The starting design is a nanobody set against an MDMPI C-terminal domain-containing protein from Thermomonosporaceae, possibly a single domain of it. Every structure and binding outcome here is a prediction, with no laboratory measurement behind it.

Target sequence: MDDGRTPELRLAALAAHLSARRLDVGLDSRGLRVRKAQAKGHVEDTISCRVRPEDGGRLWYFTSGGEPIAPADRVTDAAVFVLGHLAGEGR

Starting nanobody: QVQLQESGGGLVQAGGSLRLSCAASGSISSIYRLTWYRQAPGKQREWVATMPSPESKAYASSVEGRFTLSRDNAKNTVYLQMNSLKPEDTAVYYCNLYDALSSYWGQGTQVTVSS

Predicted complex (target, then binder):
Amino acid sequence: MDDGRTPELRLAALAAHLSARRLDVGLDSRGLRVRKAQAKGHVEDTISCRVRPEDGGRLWYFTSGGEPIAPADRVTDAAVFVLGHLAGEGR
Amino acid sequence: QVQLQESGGGLVQAGGSLRLSCAASGSISSIYRLTWYRQAPGKQREWVATMPSPESKAYASSVEGRFTLSRDNAKNTVYLQMNSLKPEDTAVYYCNLYDALSSYWGQGTQVTVSS
């Protein structure tokens, strides 16, 4: 069964990890929306999952700006990055 | 905590090479992601190259084929080998490291590529 290889299933797995970490998450046609409330509004990003031809066709997660996060089989590492990314640690 | 120090920047002619180093000191998780970013004057910071695991590397399309990441675990140092440098590679280069709980930034090193 290759169901775990589809981008949609990989985004759902990441959503579960982020939801467990109390982020507001939602899947839509553009990808995985992740939001964190702040004192004056919120920060959010939309995470995509797609094949990286340069990496043997492995699926990877990406920020909305196109920054590669991690291979999709490393879902916990991806979740840690997303938490830091939304906290503004990248500036 | 962790401290990062970039080095290896400088002035080089187009077509030349430089090797940047990002040395980590302090208490480090054994699991981390390291990324090089760069920022030219008046421009937004852009990612250049990332190593989210020892076996996984990714490069921005503008540097692919010219830049190579490597790591020396004994020295807690990651390198960015920059070959075939172009004037558009001119920027301050920063390293950023994530461990399981935190991220850390270096102060940056200037790379200037003259034509």
């Amino acid at each position: 069964m290759d169901d775990g290889r589809t981008p949609e299933l990989r985004l759902a797995a990441l959503a579960a990890h982020l939801s467990a970490r109390r982020l507001d998450v939602g899947l839509d046609s553009r990808g995985l929306r992740v939001r964190k409330a702040q004192a004056k509004g919120h920060v959010e990003d939309t995470i995509s999952c797609r094949v990286r031809p340069e990496d043997g066709g492995r699926l990877w997660y990406f920020t909305s700006g196109g920054e590669p996060i991690a291979p999709a089989d490393r879902v916990t590492d991806a979740a840690v990055f997303v938490l830091g990314h939304l906290a503004g640690e990248g500036r | 905590q962790v401290q990062l120090q970039e080095s290896g920047g400088g002035l080089v002619q187009a077509g030349g090479s430089l090797r940047l180093s990002c040395a980590a000191s302090g208490s480090i998780s054994s699991i981390y992601r390291l990324t090089w970013y760069r920022q030219a004057p008046g421009k937004q910071r852009e990612w250049v190259a990332t190593m989210p695991s020892p076996e996984s590397k990714a490069y921005a399309s503008s540097v692919e084929g010219r830049f190579t990441l490597s790591r020396d675990n004994a020295k807690n140092t990651v390198y960015l080998q920059m070959n075939s440098l172009k004037p558009e590679d001119t920027a301050v280069y920063y390293c950023n490291l994530y461990d399981a709980l935190s991220s850390y930034w270096g102060q940056g090193t200037q790379v200037t590529v003259s034509s």

Residues are numbered sequentially along each chain, not by an antibody scheme. The binder's Arg33, in CDR1, forms a salt bridge with target Glu67, hydrogen-bonds to the backbone of target Pro68 and Ile69, and leans on target Phe81. Framework Tyr37 hydrogen-bonds to the same glutamate, while framework Trp47 covers it and the adjoining proline. In CDR2, Thr50 and Ala58 meet target Pro68, and Pro52 rests on target Trp60. Elsewhere in the framework, Trp105 lies against target Arg91, and Glu64 sits near the like charge of target Glu54.

Trial 1 combines T35Q in CDR1 with D99N in CDR3. The binder's Thr35 grazes target Glu67, and its Asp99 has no lasting contact. The variant is a much poorer predicted binder and cannot be placed reliably on the target. Glutamine may crowd the space beside the glutamate, but the two substitutions cannot be separated. The starting sequence remains the working design, the best so far and the basis of the next trial.

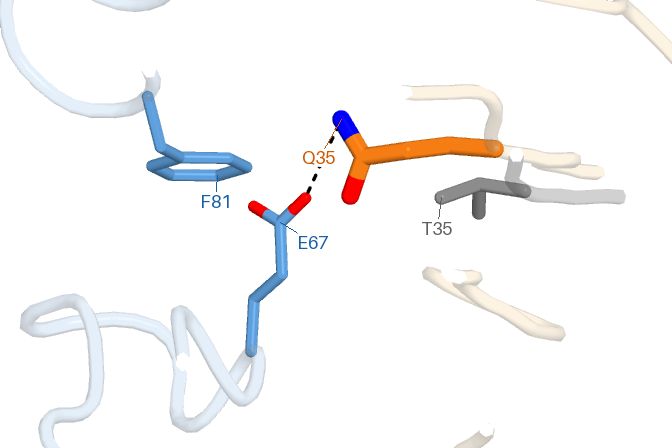
T35Q near target Glu67 and Phe81, with the old side chain gray, the new one orange and target residues blue. Only one of the repeated predictions is pictured each time, with dashes for its possible hydrogen bonds; the discussion ignores those that don't recur across predictions.

Trial 2 makes S56D at a CDR2 serine that has no consistent partner. This is expected to enhance affinity greatly. The new aspartate forms a salt bridge with target Arg52, a strand residue, and that pairing apparently outweighs the nearby negative charge of target Asp55. S56D enters the working design.

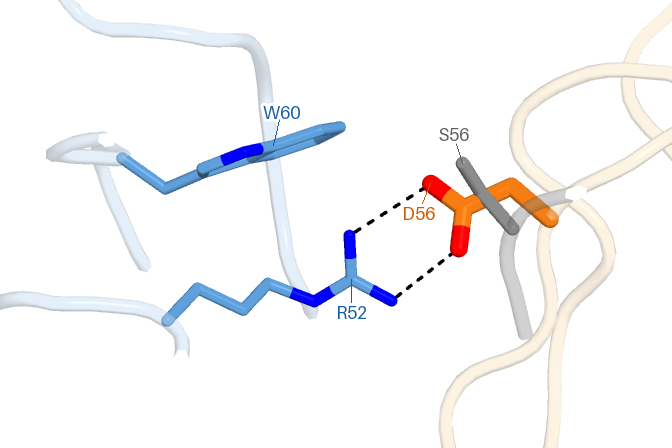
S56D with target Arg52 and Trp60, the old binder laid onto the new pose.

Trial 3, D56E, lengthens the acid that pairs with target Arg52. Predicted affinity falls sharply, and no dependable pose emerges. Since the charge is unchanged, the extra methylene probably matters: a carboxylate must be well placed as well as attractive. Asp56 stays.

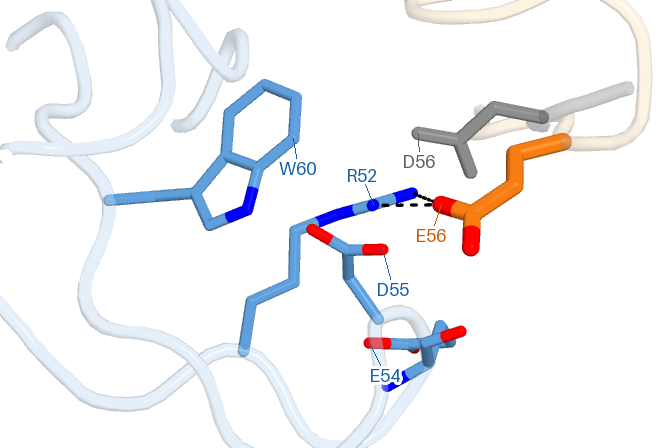
D56E among target Arg52, Glu54, Asp55 and Trp60.

Trial 4 pairs D56E with K57Q, replacing both the salt-bridging aspartate and a CDR2 lysine that hydrogen-bonds through backbone to target Arg52. The result is a far poorer predicted binder. Glu56 does form the salt bridge here, still near target Asp55, but Gln57 only brushes the arginine. Keeping the ion pair is evidently not enough, and the variant is dropped.

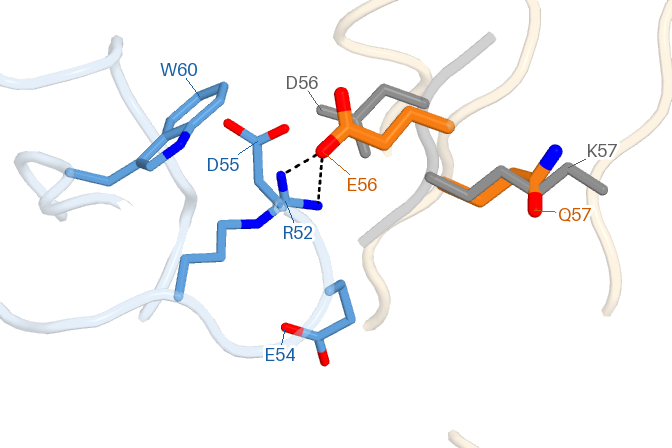
D56E and K57Q beside target Arg52, Glu54, Asp55 and Trp60.

In trial 5, T35Y puts an aromatic ring where the binder's threonine lightly touches target Glu67. The substitution is expected to reduce affinity severely, and the pose becomes uncertain. Both larger residues tried here accompany a loss of reliable docking, which suggests little spare room. Thr35 is retained.

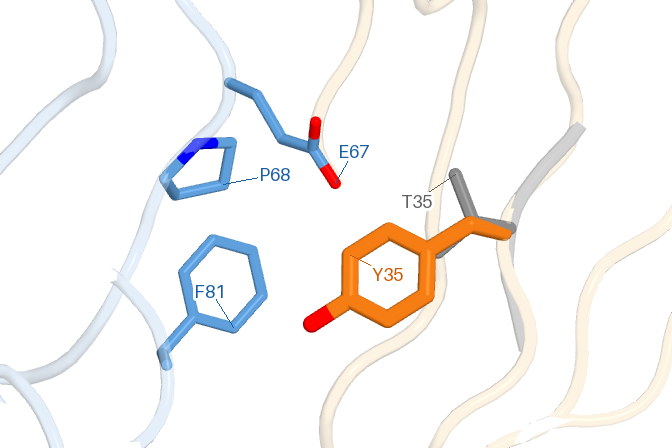
T35Y near target Glu67, Pro68 and Phe81, the variant laid onto the earlier design's pose.

Trial 6 joins P52F with L101G. The binder's Pro52 rests on target Trp60, while Leu101 in CDR3 has no regular contact. Together they give a better predicted binder. Phe52 spans target Arg52, Trp60 and Pro68, Gly101 skims target Val80, and binder Thr50 loses touch with Pro68. An aromatic ring suits a surface made of guanidinium, indole and proline, so it plausibly contributes, although neither substitution is tested alone. Both join the working design.

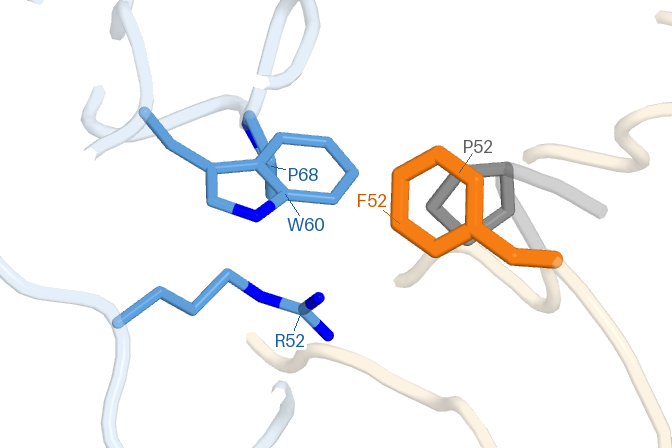
P52F with target Arg52, Trp60 and Pro68.

Trial 7 introduces K57P and A58S, where the binder's lysine has its backbone hydrogen bond to target Arg52 and its alanine meets target Pro68. A large loss of affinity is predicted. Both contacts survive, but binder Asp56 trades its salt bridge for a backbone hydrogen bond to the arginine, and binder Glu55 replaces it near target Asp55. Proline's constrained backbone may reshape CDR2, though the pairing leaves the cause open. Neither is adopted.

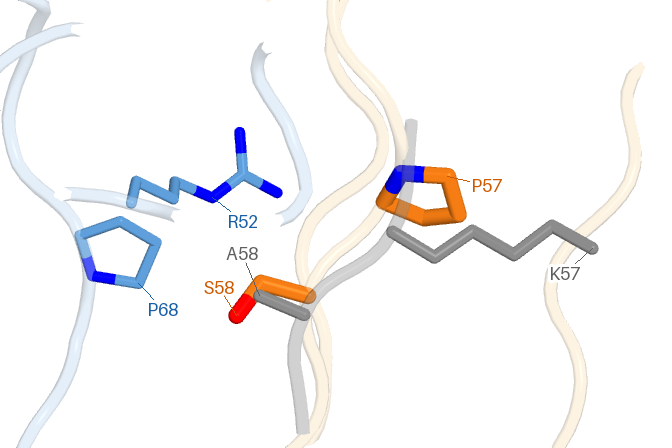
A58S and K57P near target Arg52 and Pro68.

Trial 8 couples D56S, at the aspartate paired with target Arg52, with Y98F, at a CDR3 tyrosine lying against target Phe81. This is expected to reduce affinity. Ser56 hardly reaches the arginine, binder Phe52 loses contact with it, and Phe98 shifts to target Val80. Losing the salt bridge is a likely cause, given trial 2, but the tyrosine hydroxyl may matter too. The working design is unchanged.

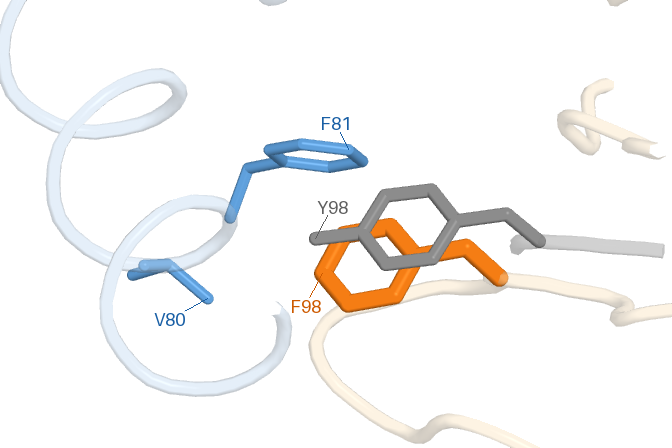
Y98F beside target Val80 and Phe81.

Trial 9 tests K57N with Y98L, altering the binder's backbone link to target Arg52 and its aromatic contact with target Phe81. The pair makes a poorer predicted binder and is set aside. Leu98 still meets the phenylalanine, whereas Asn57 makes only glancing contact with the arginine. The lost hydrogen bond or the loss of an aromatic ring could be responsible.

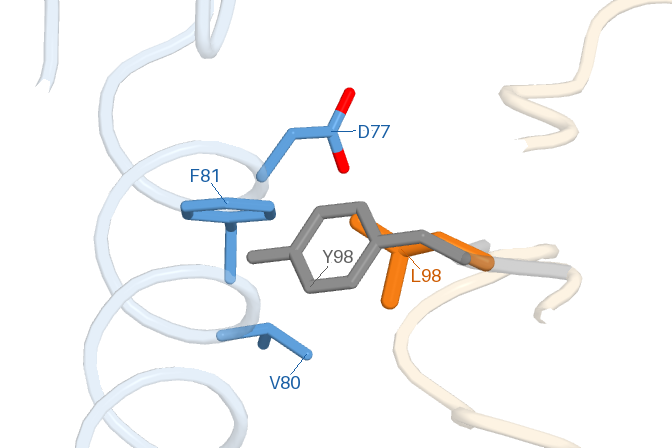
Y98L near target Asp77, Val80 and Phe81, the old binder laid onto the new pose.

Trial 10 makes E55G at a CDR2 glutamate with no persistent target contact. Affinity is expected to drop steeply. Glycine makes no contact either, but binder Phe52 parts from target Arg52. The contacts hardly explain so large an effect; added flexibility may unsettle the loop carrying Phe52 and Asp56. Glu55 is kept.

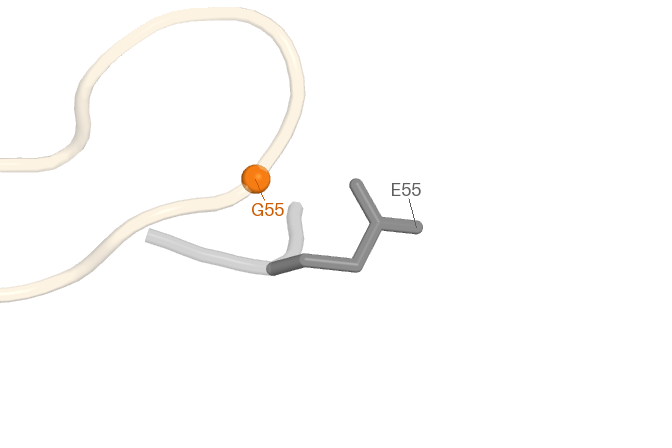
E55G, the old binder laid onto the new pose, with no target residue close enough to draw.

Trial 11, A100G, removes the methyl group of a CDR3 alanine that has no stable contact. The variant is a poorer predicted binder. Gly100 also stays clear of the target, but binder Phe52 and Tyr98 lose their contacts with target Arg52 and Phe81, respectively. Binder Trp105 meets target Arg91, as it did at the start, while binder Arg45 approaches that like charge. A looser CDR3 may let the whole nanobody shift, and Ala100 stays.

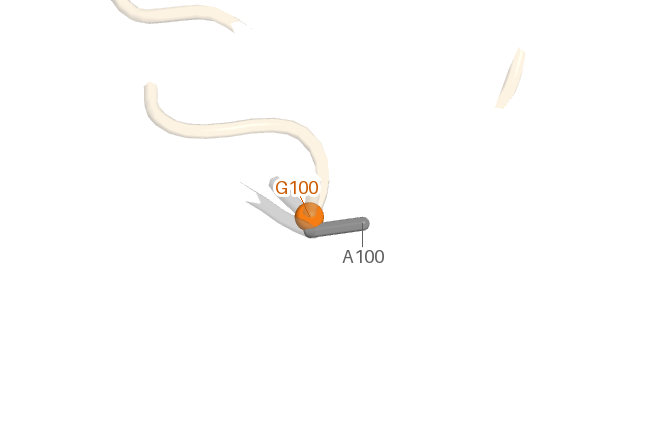
A100G, with no target residue near enough to be shown.

Trial 12 combines R33I and D56W. The binder's arginine engages target Glu67, Pro68, Ile69 and Phe81, and its aspartate pairs with target Arg52. Predicted binding is far weaker, with no trustworthy pose. Neither hydrophobic replacement can form a salt bridge, which probably explains the loss, although their shares are unknown. Both are discarded.

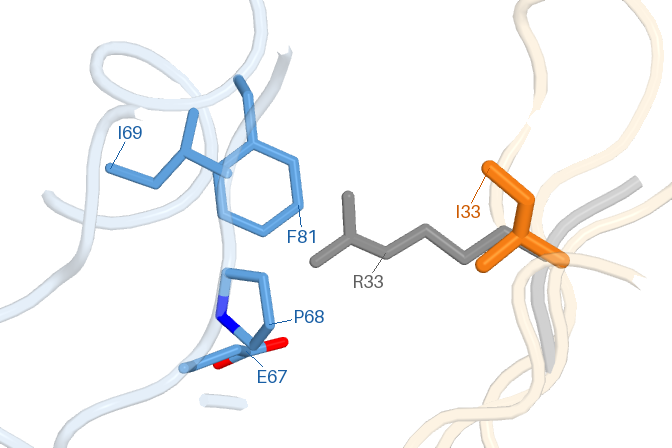
R33I near target Glu67, Pro68, Ile69 and Phe81, the variant laid onto the earlier design's pose.

Trial 13 applies R33F to the same binder arginine, along with G101A at the glycine skimming target Val80. This is expected to reduce affinity greatly, and the model settles on no reliable placement. Phenylalanine might meet target Phe81, but it offers nothing to the glutamate or the backbone carbonyls. The alanine's effect is unresolved, and neither is carried forward.

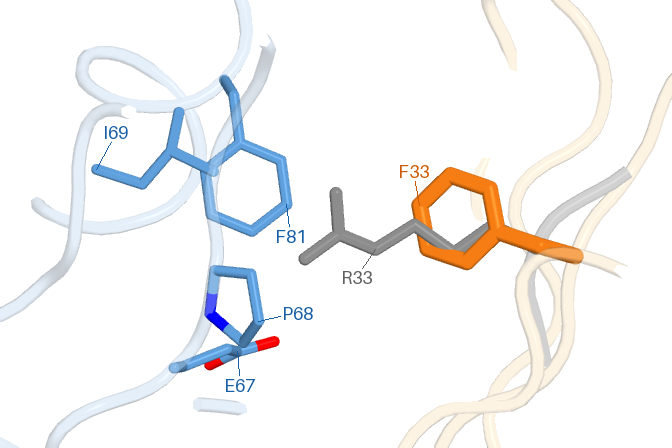
R33F with target Glu67, Pro68, Ile69 and Phe81, the variant overlaid on the earlier design's pose.

In trial 14, D56L replaces the partner of target Arg52 with a nonpolar side chain of similar shape. A poorer predicted binder results. Leu56 nestles against target Arg52, Glu54, Asp55 and Trp60, and binder Arg45 moves near the like charge of target Arg91. Broader contact apparently cannot repay the lost salt bridge on this largely charged patch, so the aspartate remains.

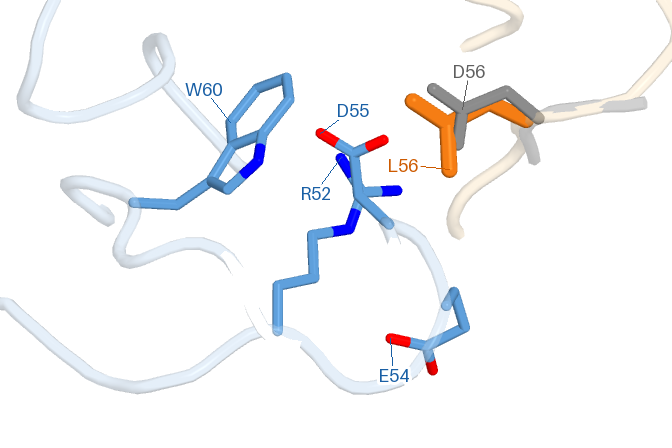
D56L among target Arg52, Glu54, Asp55 and Trp60.

Trial 15 makes R33D and G101T, changing the binder arginine paired with target Glu67 and the glycine beside target Val80. The variant is a much poorer predicted binder, and its position cannot be established. Aspartate would likely repel the glutamate and cannot donate the backbone hydrogen bonds, though the threonine may also contribute. The working design stands.

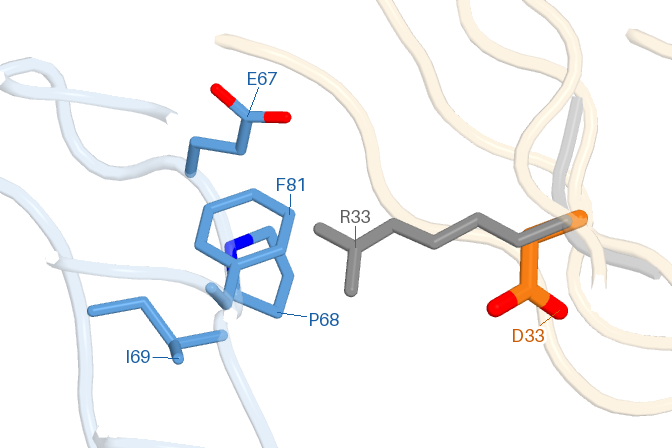
R33D near target Glu67, Pro68, Ile69 and Phe81, the variant laid onto the earlier design's pose.

Trial 16, S103A, removes the hydroxyl from a CDR3 serine without a consistent target contact. Predicted affinity is essentially unchanged. Alanine finds no partner either, suggesting that the hydroxyl contributes little here. Ser103 is retained.

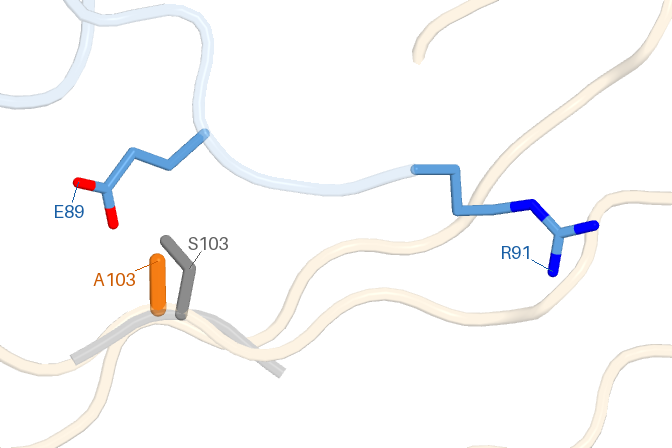
S103A near target Glu89 and Arg91.

Trial 17 pairs R33W, at the binder arginine bridging to target Glu67, with S103R, at that unengaged serine. The combination is expected to reduce affinity, and the interface rearranges. Trp33 lies against target Ala70 and Arg74, while Arg103 takes over target Phe81 from binder Tyr98, which now hydrogen-bonds to target Asp77. Binder Arg45 meets target Gly88, and binder Phe52 leaves target Arg52. The new contacts seem not to compensate for those lost, and the variant is dropped.

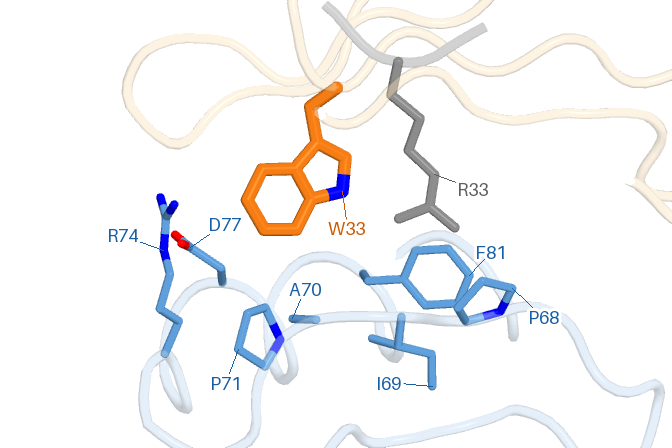
R33W with target Pro68, Ile69, Ala70, Pro71, Arg74, Asp77 and Phe81.

Trial 18 combines A58S, at the binder alanine touching target Pro68, with D99S, at a CDR3 aspartate lacking a regular partner. This is expected to enhance affinity. Ser58 keeps the proline contact and adds a hydrogen bond to target Arg52, while Ser99 remains unengaged. The new bond is a plausible cause, but removing the aspartate's charge could also help. The result further suggests that the proline was the liability in trial 7. Both substitutions are kept.

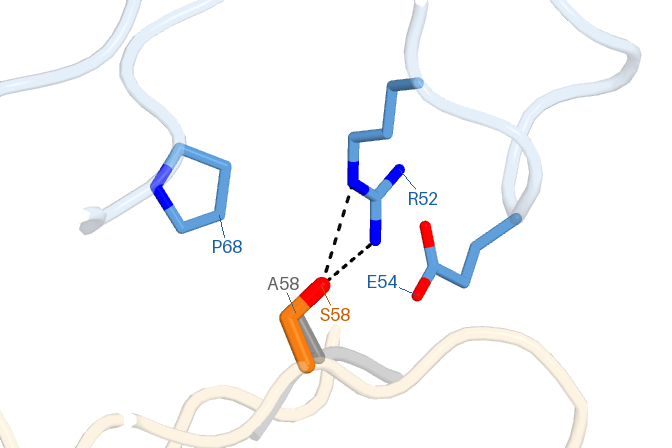
A58S with target Arg52, Glu54 and Pro68.

That variant is the best overall. It carries P52F, S56D, A58S, D99S and L101G, has a confidently modelled interface, and is a far better predicted binder than the starting design.

Final nanobody: QVQLQESGGGLVQAGGSLRLSCAASGSISSIYRLTWYRQAPGKQREWVATMFSPEDKSYASSVEGRFTLSRDNAKNTVYLQMNSLKPEDTAVYYCNLYSAGSSYWGQGTQVTVSS

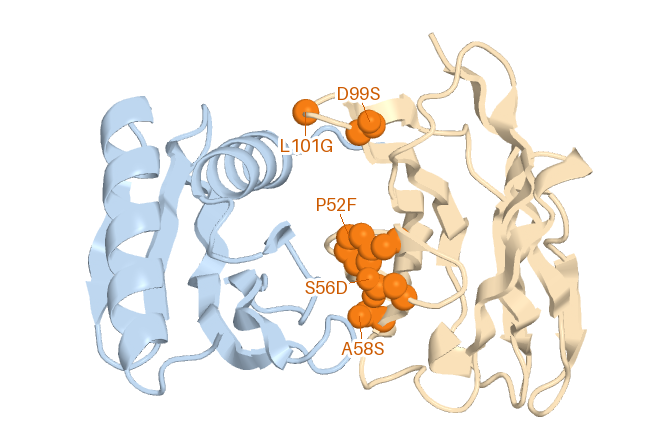
The final complex, with the target pale blue, the binder pale orange and side chains that differ from the start as orange spheres.

The predictions favor a binder that satisfies two opposite charges on this target. Target Glu67 and the backbone that follows it call for arginine at binder position 33, supported by Tyr37 and Trp47. Every replacement of that arginine fares worse, though each comes with a second substitution. Target Arg52 calls for a short acid at position 56, the best-isolated preference, with an aromatic ring at 52 reaching target Trp60 and Pro68 and a small hydroxyl at 58. At the other side of the interface, binder Tyr98 meets target Phe81, binder Ser103 touches target Glu89, and framework Tyr94 and Trp105 lie against target Arg91, with the tryptophan also hydrogen-bonding to the backbone of Glu89.

The predictions disfavor bulk at binder position 35, a longer or uncharged residue at 56, and glycine at 55 or 100, where side chains appear to matter without touching the target. On the evidence of paired substitutions only, they also favor leaving Lys57 and Tyr98 in place.